The target is the ubiquinol-cytochrome c reductase iron-sulfur subunit from Hippea, possibly a single domain of it.

Target sequence: MAKTRREFLGKALSFTAAAGLASLAFPFYRFVASKSSDRTISIPLSSIDRDVVFIDNPPLFVVKTKKGYKAYDAHCTHMGCIVNYNPTSNRFECPCHGSVFDIKGERVKGPARKPLKVLTCRVVHNNLVIG

Starting nanobody binder, numbered sequentially along the chain: QVQLVESGGGLVQPGGSLRLSCVASGFTLSTYSMNWFRQAPGKEREFVAGVYWGGGSTYYADSVKGRFTVSRDDAKNTVYLQMNSLKPEDTGVYYCKRKTTVDDDDLWGQGTQVTVSS

Here is the predicted structure of the unmutated complex.
Amino acid sequence: MAKTRREFLGKALSFTAAAGLASLAFPFYRFVASKSSDRTISIPLSSIDRDVVFIDNPPLFVVKTKKGYKAYDAHCTHMGCIVNYNPTSNRFECPCHGSVFDIKGERVKGPARKPLKVLTCRVVHNNLVIG
Amino acid sequence: QVQLVESGGGLVQPGGSLRLSCVASGFTLSTYSMNWFRQAPGKEREFVAGVYWGGGSTYYADSVKGRFTVSRDDAKNTVYLQMNSLKPEDTGVYYCKRKTTVDDDDLWGQGTQVTVSS
């Protein structure tokens, strides 16, 4: 059944507009879902084989406690440099300006004035879910 | 009463060996990482060796690596420090320490004297 040129173009424009909206919705959904997924990290409990474990992306520390785990954002509260854990001193040490934090994330010395940010974490099945 | 008690120190000639023991009482050792520190006269306490909970991985100060071995026997609630090829600079009081956790502050033993002298 032949359609008028105007009706054909109208349907074609509607189809391309719908396809265009769908093509934008998928990257937006991927971005939102990816960002939500990136906020929550899941690691196996078996990978936590010492007092303090560093996770690189996003940078954070997992610290073993008597009955579970605690997590800290690895960014120094002074200027946002990634702190290092020194197992000899049992301290978090910022290489940029010399801030030092204890195992509780509390400031010991240096220019940082706030403790390390504590991240939410919980055990789900055999994994630690952070964020 | 929660405590750590070190033993096994003494006088030894250079090149000799000693084995230190640290017995924990009042708490279960198996869930804690444990450290050895030492203090020479007139100096600050310095880290010597550590052993993690669970798998028992170990780590050492550079000055003792290859000569000292730390180990744990959780069934006996005891940590050991095997000290071989002892040098005069190893002289000091050796302390066992339950590593500080988020939940628990430092717990130190009273120490045991190690003297390496000819």

Every structure and binding effect described here is predicted by computation, not measured.

## Mutant 1: position 52

Problem: What does Tyr52Leu, in the binder's CDR2, do to the starting design?

Solution: Predicted binding is much weaker. Tyr52 lies against the target's loop residues Arg50 and Asp51, whereas the mutant cannot be placed reliably on the target. Leucine probably lacks the reach and flat face of the aromatic ring. The starting design remains the current lead.

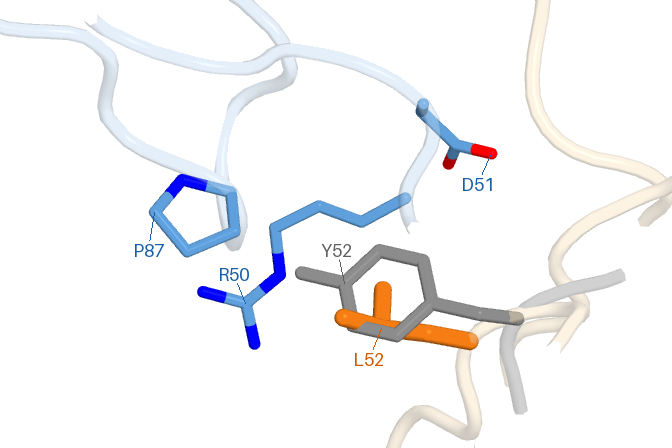
Tyr52Leu beside the target's Arg50, Asp51 and Pro87, with the old side chain gray, the new one orange and target residues blue. Each close-up shows one of several predicted models, with close polar atoms joined by dashes; the discussion ignores those that don't recur across predictions.

## Mutant 2: positions 31, 55 and 57

Problem: How does the binder fare with Thr31Ser in CDR1 plus Gly55Ser and Ser57Lys in CDR2?

Solution: Predicted affinity is lower. None of the original three residues holds a steady contact with the target, yet the mutant's placement becomes uncertain. The contacts do not explain this loss, and no single mutation can be blamed.

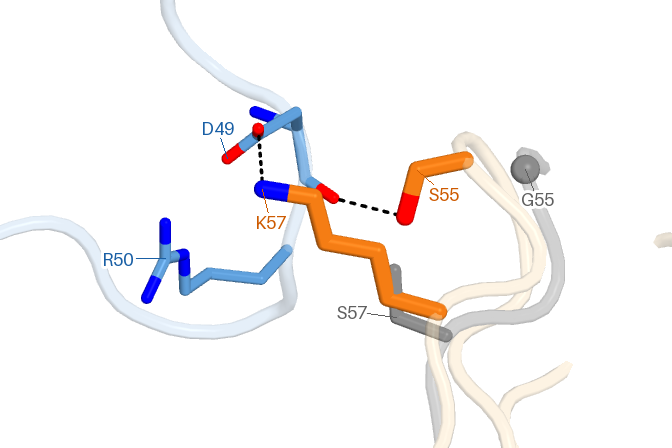
Ser57Lys and Gly55Ser near the target's Asp49 and Arg50.

## Mutant 3: position 32

Problem: What follows from Tyr32Asp in CDR1?

Solution: The modelled interaction gets far weaker. Tyr32 only grazes the target's Lys66, and although aspartate could in principle pair with lysine, no dependable complex emerges. The ring may help support the binder's loops, a role its faint target contact would not reveal.

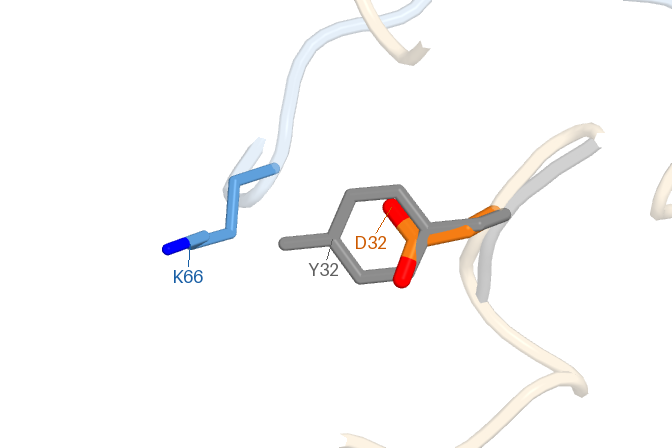
Tyr32Asp, overlaid on the current lead's pose, with the target's Lys66.

## Mutant 4: positions 53, 99 and 106

Problem: What happens when Trp53Pro in CDR2 joins Lys99Gly and Asp106Glu in CDR3?

Solution: The result is a large predicted loss, with no clear binding arrangement. Trp53 rests against the target's Arg50 and Lys64 and hydrogen-bonds to Asp51. The binder's Lys99 forms a salt bridge with that same Asp51, hydrogen-bonds to Tyr85 and touches Asn90, while its Asp106 has no lasting contact. Proline and glycine cannot supply those side-chain bonds, a likely cause, though their effects are not separated.

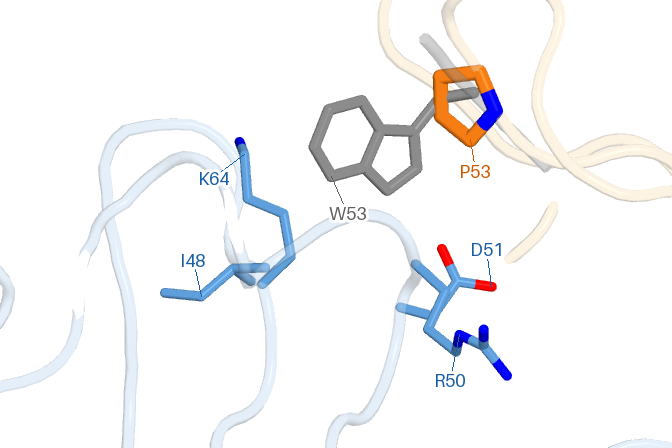
Trp53Pro, overlaid on the current lead's pose, near the target's Arg50, Asp51 and Lys64.

## Mutant 5: positions 59, 100 and 101

Problem: What is the effect of Tyr59Ser in CDR2 with Thr100Ile and Thr101Trp in CDR3?

Solution: The combination is computed to be strongly unfavorable. In the current lead, Tyr59 sits against the target's Pro87, the backbone of Thr100 hydrogen-bonds to Asn90, and Thr101 brushes Ile103 and Lys104. The mutant finds no settled position. Losing the ring against proline could be responsible, as could crowding from the bulkier CDR3.

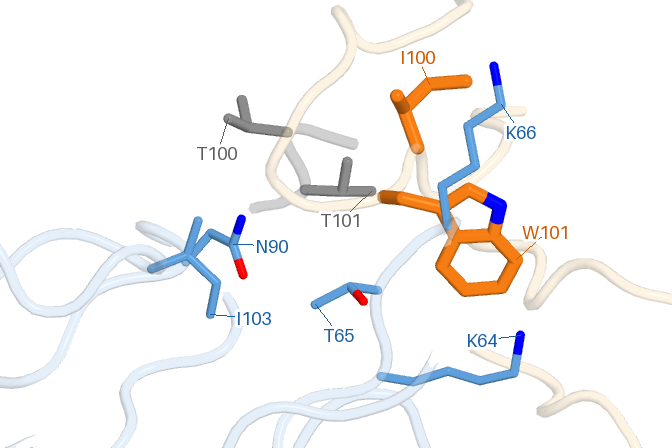
Thr101Trp and Thr100Ile with the target's Lys64, Thr65, Lys66, Asn90 and Ile103.

## Mutant 6: position 99

Problem: How does Lys99Arg in CDR3 compare with the current lead?

Solution: Predicted binding is weaker. Arginine keeps the salt bridge to the target's Asp51 and the hydrogen bond to Tyr85, and even adds a hydrogen bond to Asn90. However, it now presses against Asp51, while the binder's Tyr52 loses contact with that residue. The larger charged group may disturb a fit that suits lysine.

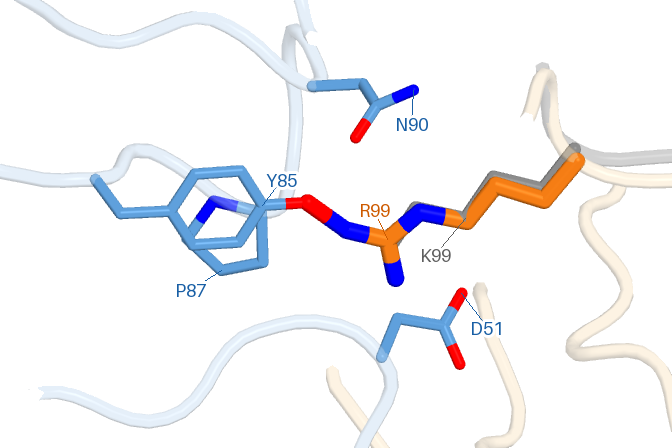
Lys99Arg among the target's Asp51, Tyr85, Pro87 and Asn90.

## Mutant 7: position 99

Problem: What does reversing the charge with Lys99Glu do?

Solution: Predicted affinity falls sharply, and the binder's location becomes unclear. Glutamate puts a negative charge where lysine pairs with the target's Asp51, presumably turning attraction into repulsion.

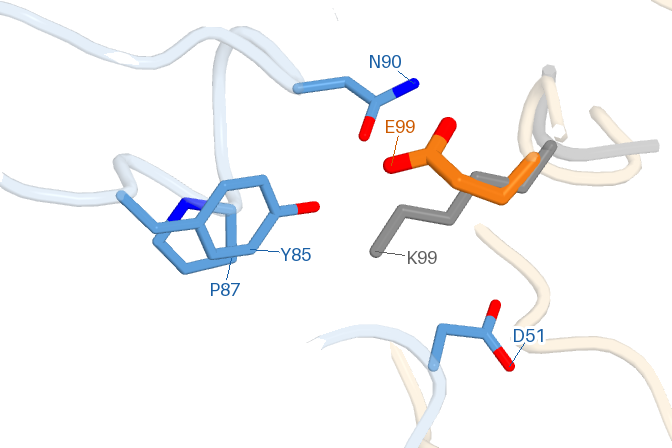
Lys99Glu with the target's Asp51, Tyr85, Pro87 and Asn90.

## Mutant 8: positions 53, 99 and 105

Problem: How does Trp53Arg in CDR2 perform alongside Lys99Gly and Asp105Glu in CDR3?

Solution: The modelled interaction gets much weaker, leaving no trustworthy complex. The binder's Asp105 has no stable contact to lose, but Trp53 and Lys99 both bond to the target's Asp51. Removing the lysine is a plausible cause, given the single mutations there, but this mutant cannot show what Arg53 does by itself.

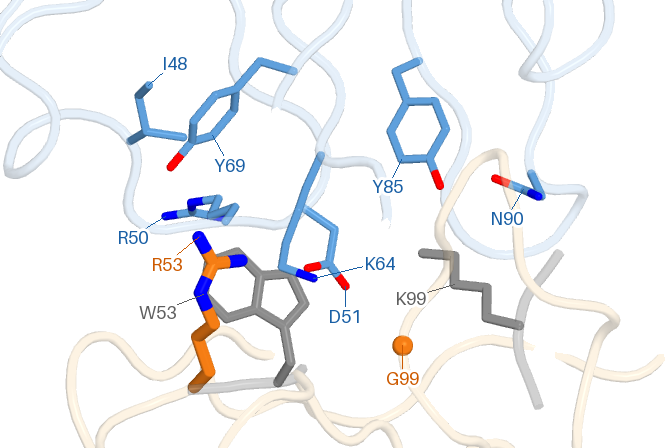
Trp53Arg and Lys99Gly near the target's Arg50, Asp51, Lys64, Tyr85 and Asn90.

## Mutant 9: positions 52, 53 and 101

Problem: What comes of Tyr52Leu and Trp53Tyr in CDR2 with Thr101Gly in CDR3?

Solution: There is a large predicted loss, and no well-defined placement. Both rings that meet the target's Arg50 and Asp51 are replaced, and Thr101 gives up the side chain at its slight contact with Ile103 and Lys104. Tyr52Leu is very costly alone and may be enough to explain the result.

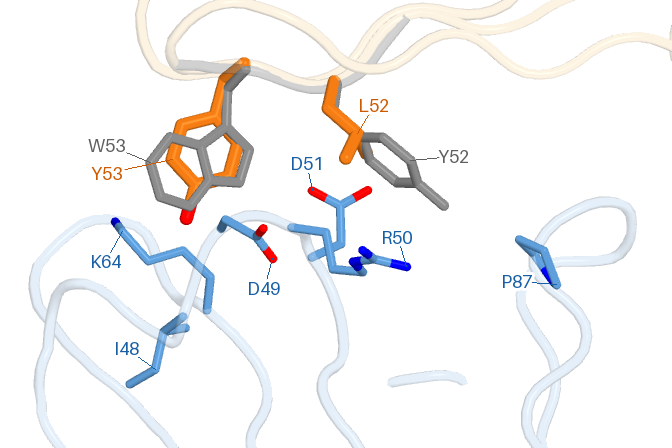
Trp53Tyr and Tyr52Leu, overlaid on the current lead's pose, beside the target's Arg50, Asp51 and Lys64.

## Mutant 10: position 99

Problem: What does Lys99His in CDR3 do to predicted affinity?

Solution: It is far lower, and the mutant does not dock convincingly. Histidine is shorter than lysine and mostly uncharged at neutral pH, so it probably cannot reproduce the links to the target's Asp51 and Tyr85. With arginine and glutamate, this suggests that both charge and shape matter.

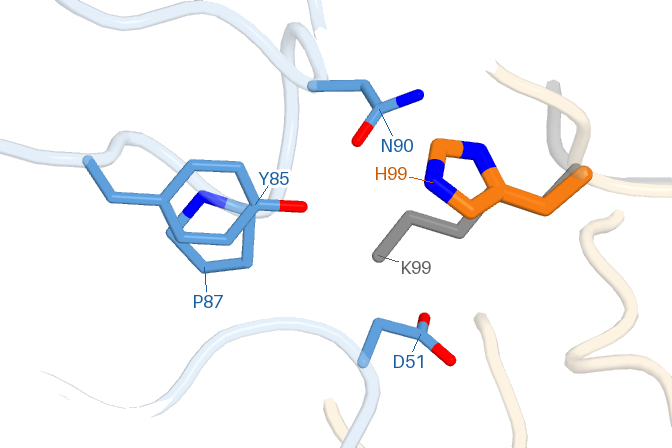
Lys99His, overlaid on the current lead's pose, with the target's Asp51, Tyr85 and Asn90.

## Mutant 11: position 104

Problem: How does the design respond to Asp104Tyr in CDR3?

Solution: The mutation is computed to be highly unfavorable. The binder's Asp104 forms a salt bridge with Lys66 on a target loop, which neutral, bulky tyrosine cannot do. The binding mode becomes uncertain, suggesting that this charge pair helps hold CDR3 in place.

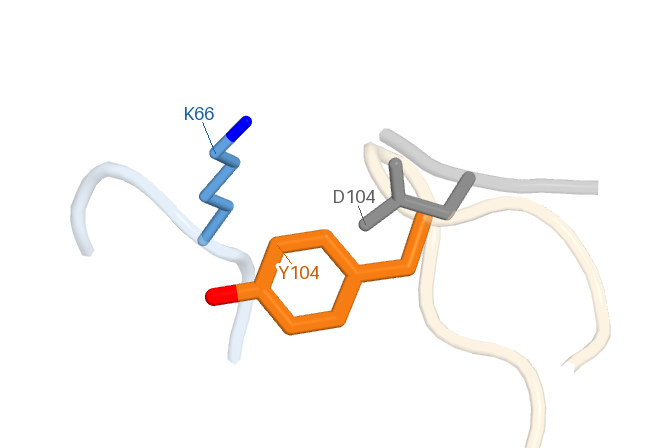
Asp104Tyr beside the target's Lys66.

## Mutant 12: position 33

Problem: What is the outcome of Ser33Pro in CDR1?

Solution: Predicted binding is far weaker, with no reliable fit. Ser33 hydrogen-bonds to the target's Asp51. Proline has neither a hydroxyl nor a backbone NH to donate, and it restricts the backbone, so lost bonding or a distorted loop could be the cause.

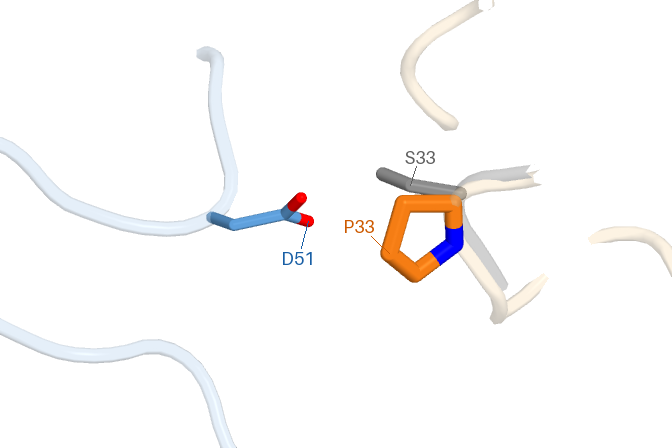
Ser33Pro, overlaid on the current lead's pose, with the target's Asp51.

## Mutant 13: positions 53, 55 and 103

Problem: What do Trp53Arg and Gly55Ser in CDR2 do together with Asp103Glu in CDR3?

Solution: The modelled interaction gets stronger. Arg53 gives up tryptophan's contacts with the target's Arg50 and Asp51 but hydrogen-bonds to the backbone of Thr65, and it stays against Lys64 despite their like charges. Ser55 touches the target's Asp49 and bonds to its backbone, where glycine has no steady contact. The longer Glu103 keeps aspartate's contact and backbone bond with Lys66, and also touches and hydrogen-bonds to Thr65.

These added bonds to two target loops plausibly explain the gain, though no mutation is isolated. Trp53Arg and Gly55Ser each appear in an earlier mutant with weaker predicted binding, so a combination's result need not apply to each member. All three mutations carry forward in what is now the current lead.

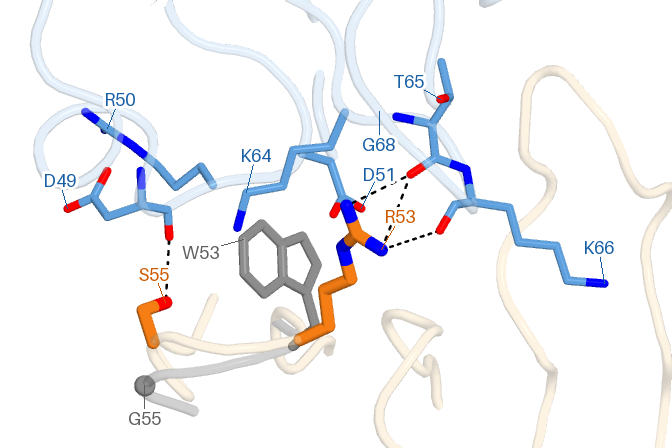
Trp53Arg and Gly55Ser with the target's Asp49, Arg50, Asp51, Lys64 and Thr65.

## Mutant 14: positions 52, 99 and 100

Problem: How does the current lead respond to Tyr52His in CDR2 with Lys99Arg and Thr100Gln in CDR3?

Solution: Predicted affinity is much lower. His52 loses the target's Arg50 and only skims Asp51, and Ser55 no longer nestles against Asp49. CDR3, meanwhile, gains contacts. Arg99 keeps lysine's partners and adds a hydrogen bond to Asn90. Gln100 retains the backbone bond to Asn90, hydrogen-bonds to Arg91 and touches Ile103, and the binder's Asp105 pairs with the target's Lys104. These additions apparently cannot offset a looser CDR2 and an arginine that is already unfavorable alone.

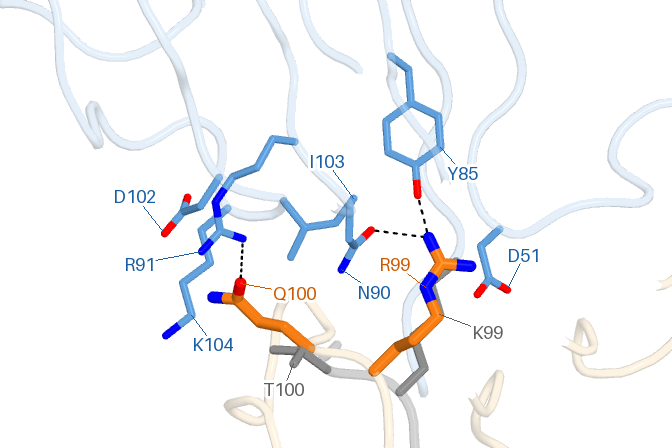
Lys99Arg and Thr100Gln with the target's Asp51, Tyr85, Asn90, Arg91 and Ile103.

## Mutant 15: positions 52, 53 and 57

Problem: What happens with Tyr52Ile, Arg53Tyr and Ser57Leu, all in CDR2?

Solution: A large predicted loss follows, and the mutant's position is unresolved. Gone are the ring against the target's Arg50 and Asp51 and the arginine that bonds to Thr65, while Ser57 has no regular contact to lose. The result fits a need for tyrosine at binder position 52, although any of the three could contribute.

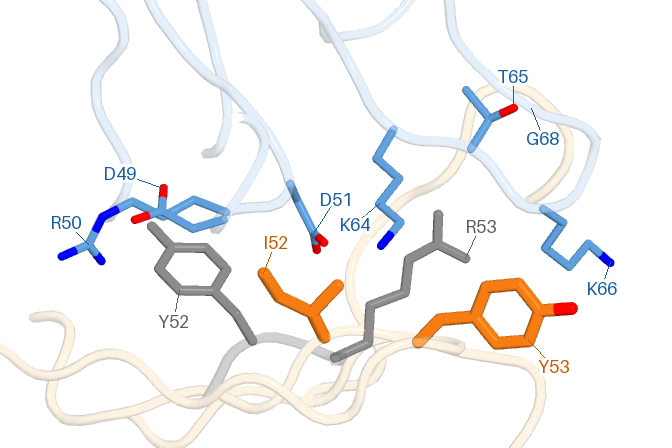
Arg53Tyr and Tyr52Ile near the target's Arg50, Asp51, Lys64 and Thr65.

## Mutant 16: position 100

Problem: What does Thr100Glu in CDR3 do to the current lead?

Solution: It brings a predicted gain. Glutamate preserves the hydrogen bond from the binder's backbone to the target's Asn90, forms a salt bridge with Arg91 on a target strand, and leans against Ile103. It also approaches the target's negative Asp102, but the new contacts appear to outweigh that repulsion. The mutation is kept.

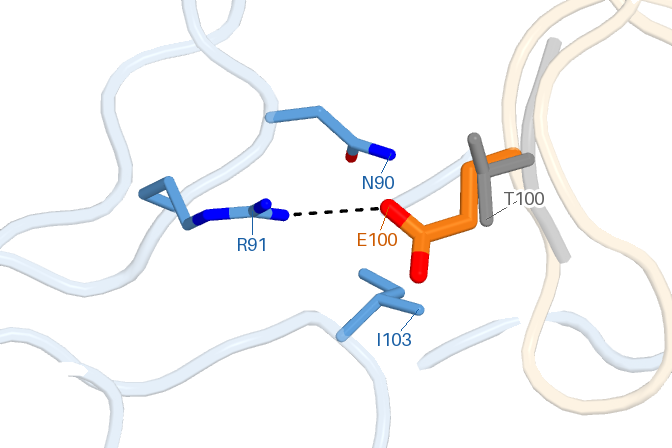
Thr100Glu with the target's Asn90, Arg91 and Ile103.

## What the target wants

The best design overall is mutant 16, carrying Trp53Arg, Gly55Ser, Thr100Glu and Asp103Glu. Its predicted binding is much stronger than the starting design's, and its interface is modelled with confidence.

Final sequence: QVQLVESGGGLVQPGGSLRLSCVASGFTLSTYSMNWFRQAPGKEREFVAGVYRGSGSTYYADSVKGRFTVSRDDAKNTVYLQMNSLKPEDTGVYYCKRKETVEDDDLWGQGTQVTVSS

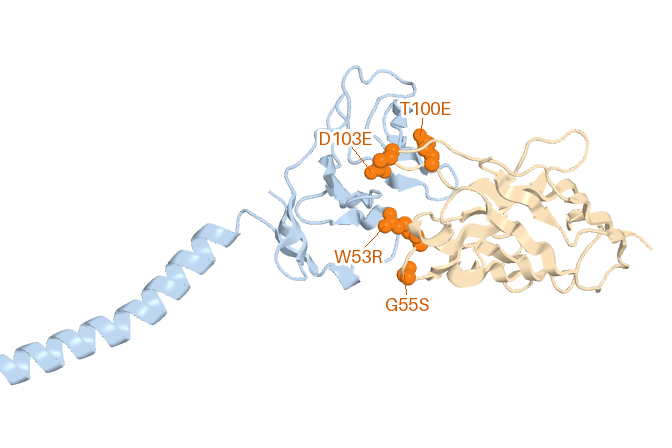
The whole final complex, with the target pale blue, the binder pale orange and side chains that differ from the start as orange spheres.

The predictions favor surrounding the target's Asp51 with a lysine at binder position 99, a small hydrogen-bonding serine at 33 and a tyrosine at 52 that also covers Arg50. They favor acidic CDR3 side chains facing the target's positive residues: Glu100 for Arg91 and Asp104 for Lys66. The binder's Tyr32 also hydrogen-bonds to Lys66 in the final model.

The polar residues Arg53, Ser55 and Glu103 are favored as a set, bonding to the target's backbone at Thr65, Asp49 and Lys66 respectively. Nonpolar contacts come from framework Phe47 on the target's Thr88, Tyr59 on Pro87, and Val102 on Thr65 and Lys70, though none is tested alone.

The predictions argue against replacing the binder's Lys99, even with arginine, giving up the tyrosines at 32 or 52, putting proline at 33, or trading the charge at 104 for a ring. Extra contacts appear to help when they leave the arrangement around the target's Asp51 anchored by Ser33, Tyr52 and Lys99.